The target is a CFEM domain-containing protein from Aspergillus: MKLSAIFAIGLASLAASQSINDVPKCAVPCLQDAVKSETSCGASDFKCACKGDNYKKVQSASTGCVIKACGQDVAIEQVVPAVQKLCGK

The starting nanobody, numbered sequentially along its chain, is: QVQLVESGGGLVQAGGSLRLSCAASGSTISNYVVGWYRQAPGKERELVAAIFVSLGTTYYADSVKGRFTISRDNAKNTVYLQMNSLKPEDTAVYYCAAYNLNLRRWYWGQGTQVTVSS

The two are predicted to dock like this:
Amino acid sequence: MKLSAIFAIGLASLAASQSINDVPKCAVPCLQDAVKSETSCGASDFKCACKGDNYKKVQSASTGCVIKACGQDVAIEQVVPAVQKLCGK
Amino acid sequence: QVQLVESGGGLVQAGGSLRLSCAASGSTISNYVVGWYRQAPGKERELVAAIFVSLGTTYYADSVKGRFTISRDNAKNTVYLQMNSLKPEDTAVYYCAAYNLNLRRWYWGQGTQVTVSS
Repeated sequence: MKLSAIFAIGLASLAASQSINDVPKCAVPCLQDAVKSETSCGASDFKCACKGDNYKKVQSASTGCVIKACGQDVAIEQVVPAVQKLCGK
Repeated sequence: QVQLVESGGGLVQAGGSLRLSCAASGSTISNYVVGWYRQAPGKERELVAAIFVSLGTTYYADSVKGRFTISRDNAKNTVYLQMNSLKPEDTAVYYCAAYNLNLRRWYWGQGTQVTVSS
């Protein structure tokens, strides 16, 4: 599996069994853009993005993009739970 | 399990306002995404607005942004949709739906009719 670019992006280590690979791929650019725009974290630094008020800011900024990119059903049923697991929420 | 009851629908003239209520019973909705969906005759059901109840963050479809507001009252275990500046194209059956993020299950209300006359 050639995931080196995705692996570098998905260095979130909050849950040992969880990674950015569990998040539907359609949502990843939306999340990275929101991290970049709403936090001082690196766009792929999801460990940083999961902390404190960053989580709320990123969720608020990314939700519209995720729904457009993934569809409303995938966004709610798959993306939201996957991001919660990634962040230990 | 949660049960959802919508209220507040009715007939209103264009430019008018309505407030829909979605009262939840059976359990608190703290770990739910609660959405208002609408379905007009011959159209697919669409997500109009959602609230992530634990965080209080919200989402709005482009067609209602600036006109509709979703909110919650945790003490009453209720989610609201304030609909302002209503247009005939807002005419639909409005459904409250809640998705339990842990159980990965949907719960749906019976729907309430909103009719906007010109």

All structures and binding changes here are computed predictions, not measurements.

## Step 1: CDR3

Is the Y99→R + L101→F variant expected to keep, gain or lose binding? It is expected to lose a great deal. In the starting design, the first baseline, binder Y99 rests against target I76 and E77, while binder L101 covers target V80, P81 and Q84. The variant cannot be placed reliably. Charge or extra bulk may disrupt this largely nonpolar patch.

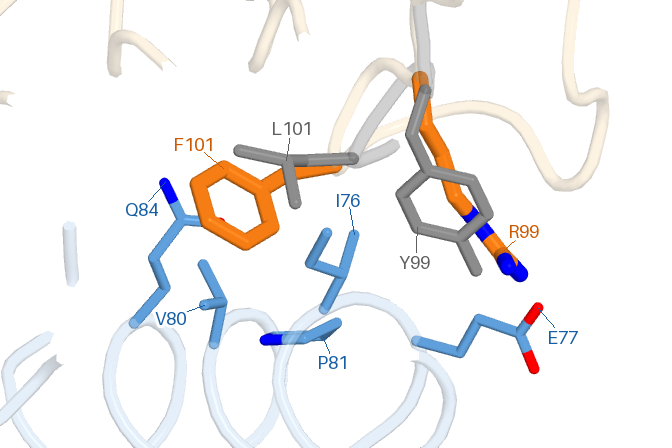
Y99→R + L101→F overlaid on the earlier pose, with old side chains gray, new ones orange, and target I76, E77, V80, P81 and Q84 blue. Dashes in these pictures mark polar contacts in a single prediction; some don't hold up in repeat predictions, and the text doesn't count them.

## Step 2: Two methionines

Is Y59→M + Y99→M predicted to bind more strongly than the baseline? No, more weakly. In CDR2, binder M59 keeps target T63 and I67 but trades G64 for V80, while binder M99 loses target I76. The nanobody shifts, and its L55 gives up contacts with target Y55 and K56. Flexible chains may seat it less firmly than flat rings.

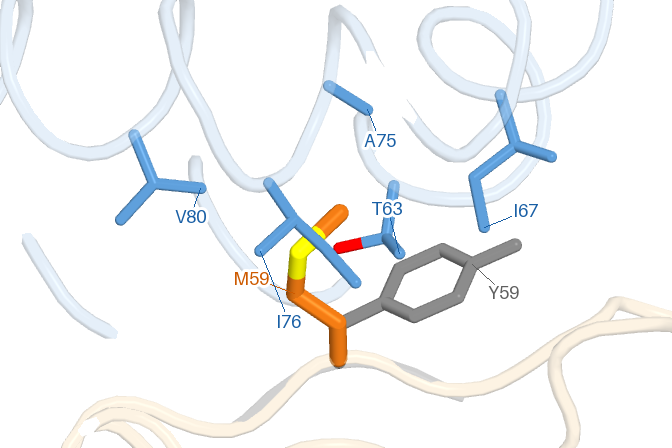
Y59→M near target T63, I67 and V80, with the old binder overlaid on the new pose.

## Step 3: Histidine in CDR2

Would F52→H be a gain or a loss for binding? A large predicted loss. Binder F52 lies against target Q59, T63 and V80, and with histidine no dependable binding arrangement emerges. Since this is the only change, the smaller, more polar ring probably suits that surface poorly.

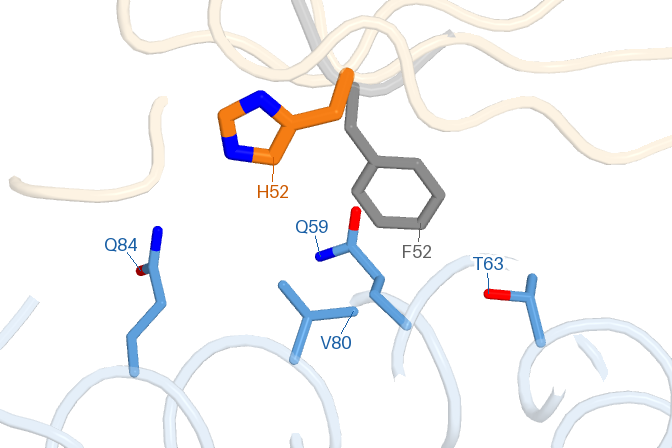
F52→H overlaid on the earlier pose, near target Q59, T63 and V80.

## Step 4: Two CDR2 neighbours

Should we expect L55→S + T57→V to keep, gain or lose binding? A gain is predicted, and the pair enters the baseline. Binder S55 leaves target Y55, retains the backbone hydrogen bond to target K56 and now nestles against that residue. It also takes over hydrogen bonding to target Q59 from binder T57. The new V57 touches target K56, Q59 and S60. The positions seem to swap polar and packing roles, though neither change is tested alone.

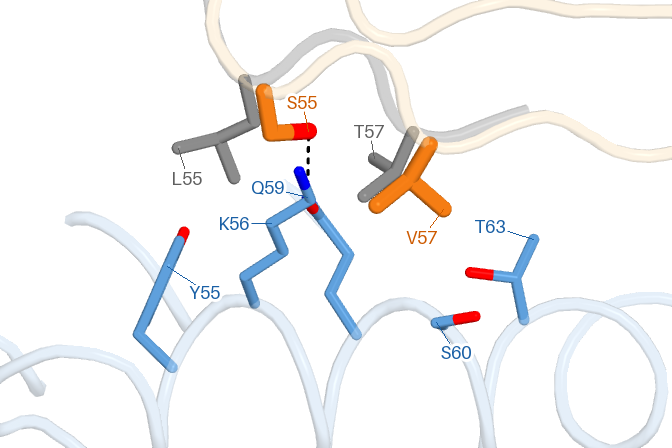
L55→S + T57→V beside target Y55, K56, Q59 and S60.

## Step 5: Leucine and arginine

Is F52→L + L101→R a stronger binder than the baseline? No, it is predicted to be far weaker. Both original side chains touch target V80, and the variant has no trustworthy placement. Arginine may bring charge too near that nonpolar residue, but its effect cannot be separated from leucine's.

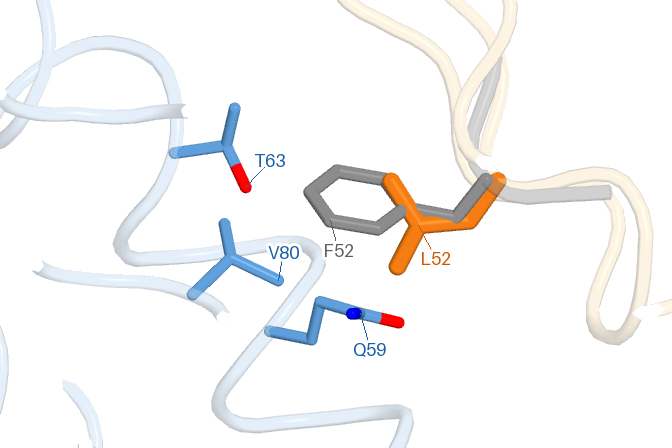
F52→L overlaid on the earlier pose, near target Q59, T63 and V80.

## Step 6: Two phenylalanines

Would S55→F + Y59→F help or hurt binding? It is predicted to hurt badly, leaving the binding mode uncertain. Both CDR2 changes remove a hydroxyl. Binder F55 is bulky and cannot make serine's side-chain hydrogen bond to target Q59, a plausible cause. Binder F59 retains the ring that lies along target T63, G64 and I67 in the baseline, but may still contribute.

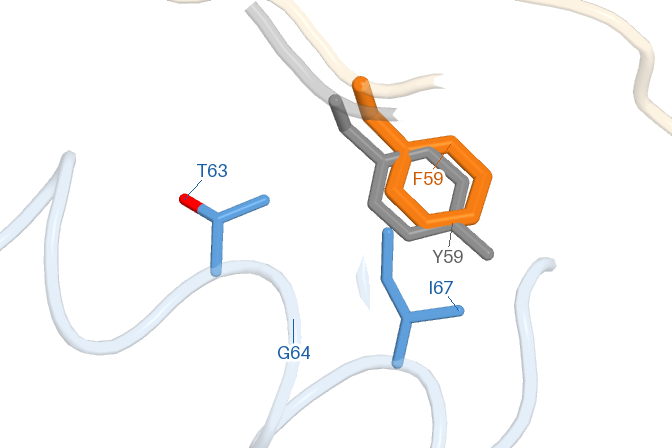
Y59→F beside target T63, G64 and I67.

## Step 7: CDR1 and CDR3

Is V33→L + L101→K likely to keep, gain or lose binding? A large loss is predicted, with no convincing fit. Binder V33 only grazes target I76 and V80, and leucine might crowd them. Lysine at binder position 101 would put a charge where leucine meets target V80 and P81.

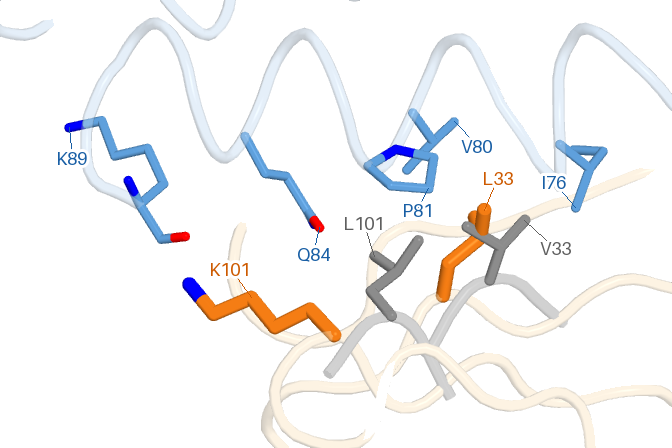
V33→L + L101→K with target I76, V80, P81, Q84 and K89.

## Step 8: Positions 55 and 99

Does S55→R + Y99→L bind more strongly than the baseline? No, its modelled binding is much weaker. Binder R55 forms a salt bridge with target D53 but loses the hydrogen bonds to target K56 and Q59. Binder L99 keeps target I76 and drops E77. The nanobody shifts, parting its framework L47 from target Q72 and its F52 from target T63. The new contacts apparently cannot repay those lost.

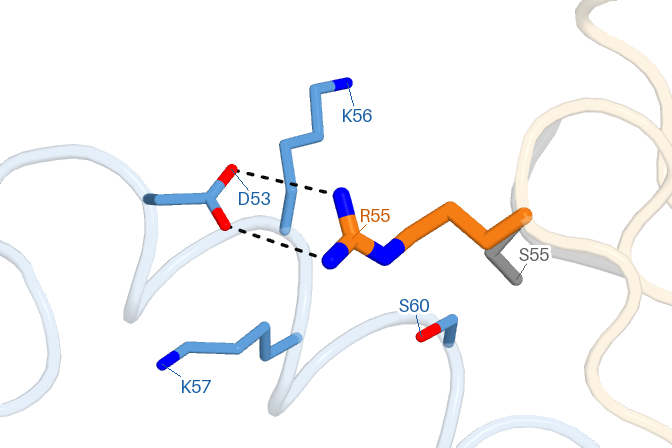
S55→R near target D53, K56, K57 and S60, with the old binder overlaid on the new pose.

## Step 9: Phenylalanine and asparagine

Would V57→F + Y99→N be a gain or a loss? A steep predicted loss, without a reliable complex to explain it. A ring may not fit where binder V57 meets target K56, Q59 and S60, and small, polar asparagine offers little to cover target I76.

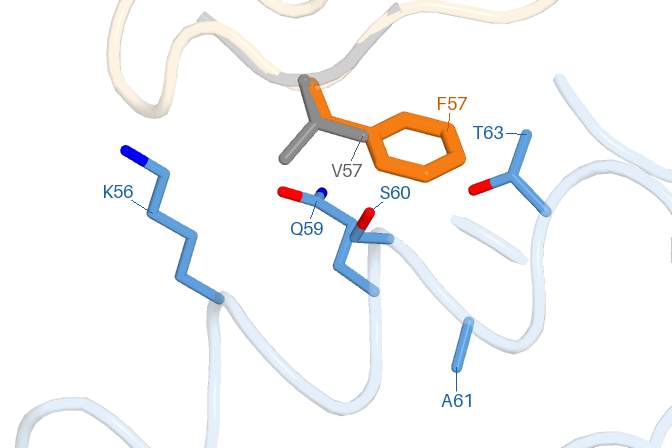
V57→F overlaid on the earlier pose, near target K56, Q59 and S60.

## Step 10: Lysine and methionine

Is Y99→K + L101→M expected to keep, gain or lose binding? It is expected to lose heavily, and its position on the target is unresolved. Lysine could in principle pair with target E77, but tyrosine already contacts both I76 and E77 and hydrogen-bonds to the latter's backbone. Shape may matter more here than opposite charge, although methionine could share the blame.

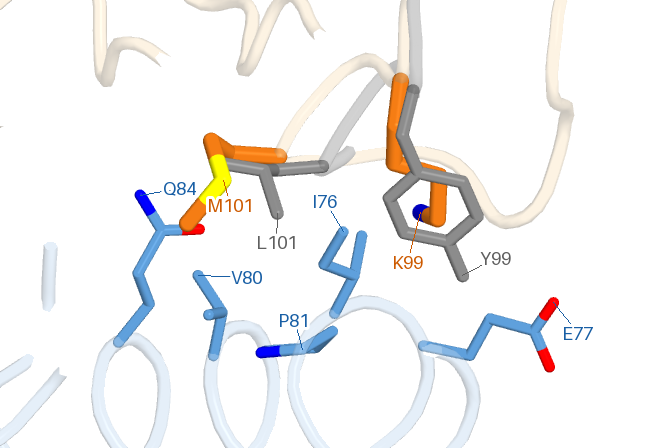
Y99→K + L101→M overlaid on the earlier pose, near target I76, E77, V80, P81 and Q84.

## Step 11: Isoleucine in CDR2

Is the F52→I variant a stronger binder than the baseline? Yes, it is predicted to be stronger, and the change is carried forward. Binder I52 keeps target Q59 and V80 while releasing T63, and binder V33 settles against target I76. A compact, branched hydrophobic side chain may let the loops fit better. The predicted gain comes despite losing two framework interactions: binder L47's backbone hydrogen bond to target Q72 and binder D62's salt bridge with target K68.

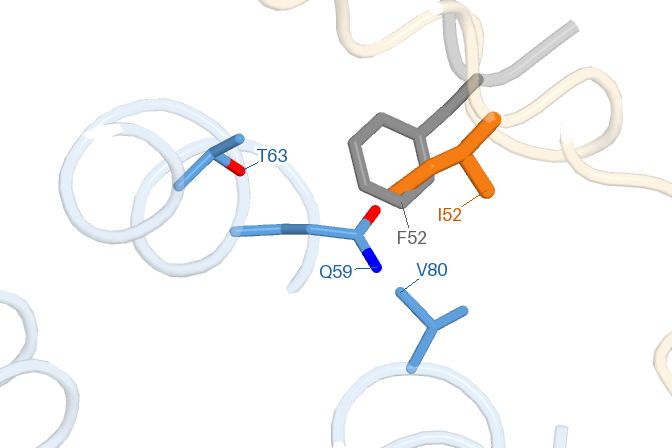
F52→I beside target Q59, T63 and V80.

## Step 12: Threonine and phenylalanine

Would S55→T + Y99→F be a gain or a loss for binding? A predicted gain, so both join the baseline. Binder T55 keeps the hydrogen bond to target Q59 and exchanges its contacts with target K56 for packing against target Y55, plausibly through its added methyl. Binder F99 covers target I76 and E77 as tyrosine does, and binder L101 regains contact with target Q84.

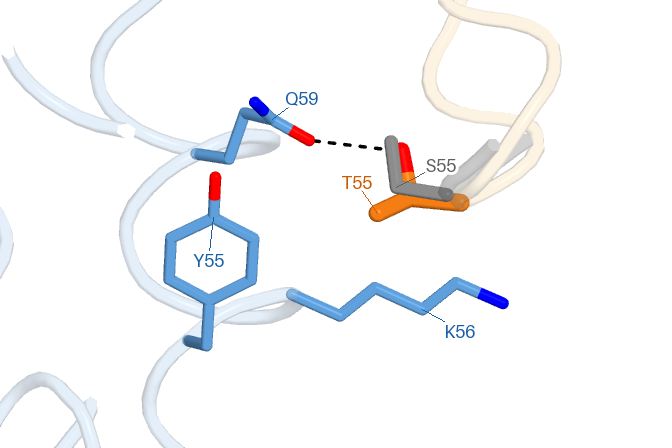
S55→T beside target Y55, K56 and Q59.

## Step 13: CDR1 and CDR2

Should V33→S + I52→M keep, gain or lose binding? It is predicted to lose a lot. Binder S33 scarcely reaches target I76, which valine rests against, and binder M52 holds target V80 but loses Q59. Thinner packing at both sites probably outweighs the contact that binder V57 gains with target K56.

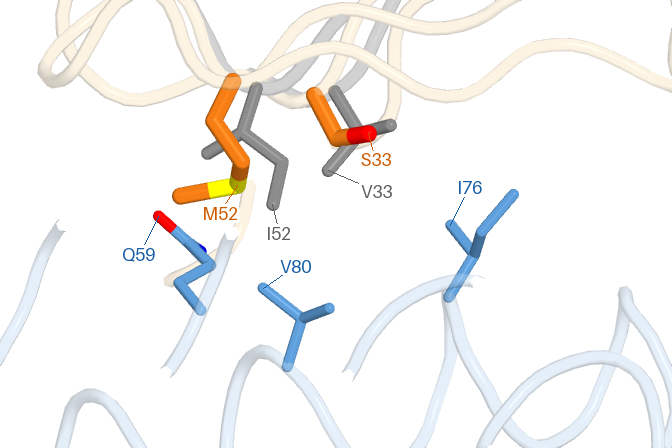
V33→S + I52→M beside target Q59, I76 and V80.

## Step 14: Shorter side chains

Is N31→S + I52→V stronger than the baseline? No, its computed binding is weaker. In CDR1, binder N31 hydrogen-bonds to target Q84, whereas serine makes no lasting contact. Binder V52, one carbon smaller than isoleucine, touches target Q59 but misses V80. Both replacements appear too short.

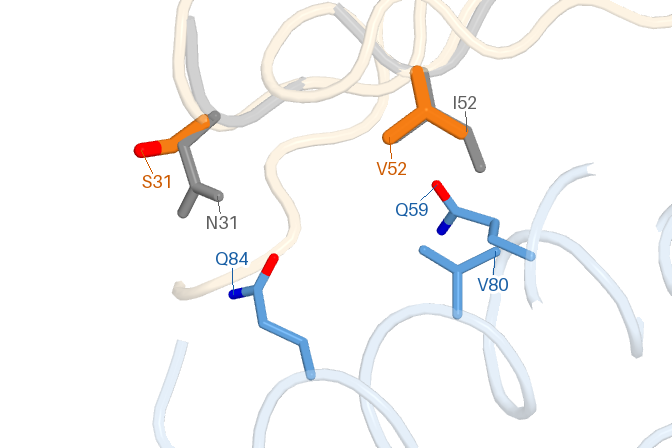
N31→S + I52→V beside target Q59, V80 and Q84.

## Step 15: Larger side chains

Would T55→L + L101→Y raise or lower binding? It sharply lowers predicted binding. Binder L55 still touches target Y55, but trades the hydrogen bond to target Q59 for a backbone one to target K56. Binder Y101 meets the same target residues as leucine, so its own contacts explain little. Elsewhere, binder N31 loses target Q84 and binder I52 loses target Q59, suggesting that added bulk disturbs neighbours.

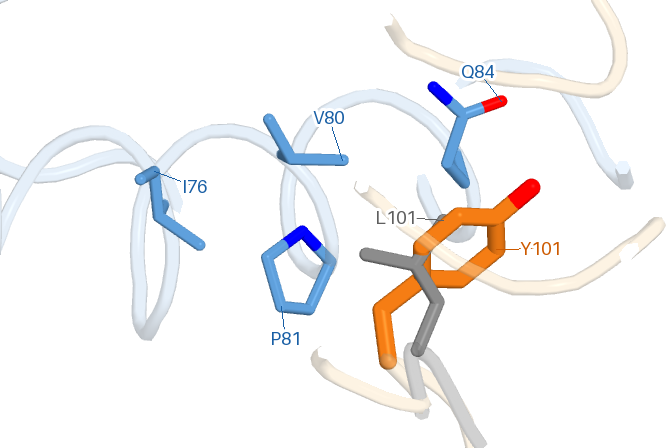
L101→Y beside target I76, V80, P81 and Q84.

## Step 16: A hydroxyl in CDR3

Is F99→Y expected to keep, gain or lose binding? It is expected to keep about the same binding, and the baseline stays. Either ring covers target I76 and E77, although with tyrosine binder L101 loses target Q84. The hydroxyl seems dispensable, which points to S55→T as the main source of step 12's predicted gain.

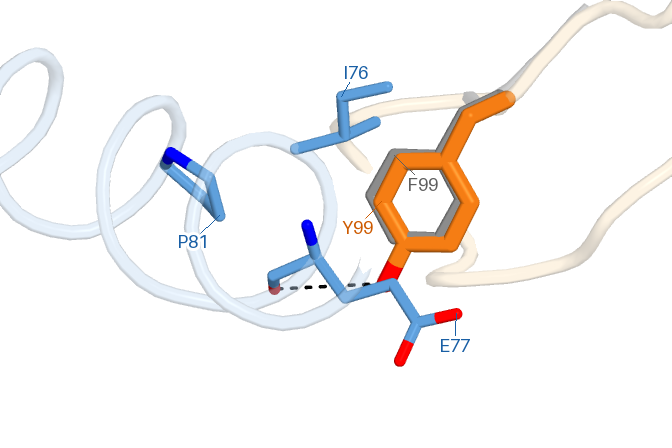
F99→Y beside target I76, E77 and P81.

## The resulting design

Which design comes out best? The one from step 12, carrying F52→I + L55→T + T57→V + Y99→F relative to the start. It is predicted to bind far better than the starting nanobody, with a confidently modelled interface.

Its sequence is: QVQLVESGGGLVQAGGSLRLSCAASGSTISNYVVGWYRQAPGKERELVAAIIVSTGVTYYADSVKGRFTISRDNAKNTVYLQMNSLKPEDTAVYYCAAFNLNLRRWYWGQGTQVTVSS

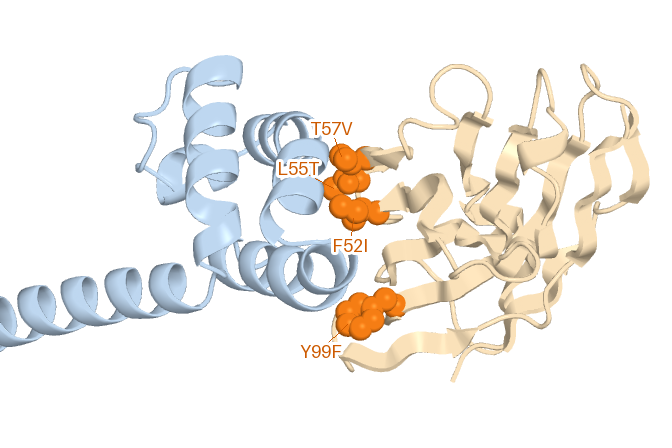
The final complex, with the target pale blue, the binder pale orange and side chains that differ from the start as orange spheres.

What does this target want from a binder? The predictions favor snug nonpolar packing on its helices, edged with hydrogen bonds. In CDR2, they favor isoleucine at 52 against target Q59 and V80, a small hydroxyl-bearing residue at 55, preferably threonine, bonding to target Q59, and valine at 57. Binder Y59 stays against target T63 and I67. In CDR3, they favor phenylalanine or tyrosine at 99 over target I76 and E77, which the binder's untested W106 also contacts, and leucine at 101 over target V80, P81 and Q84. In CDR1, N31 and V33 add contacts with target Q84 and I76, respectively.

What should be avoided? The clearest predicted liability is histidine at binder position 52. Large side chains at 55, nonaromatic ones at 99 and every replacement tried for L101 also accompany predicted losses, but these come from paired changes, so their individual costs are less certain.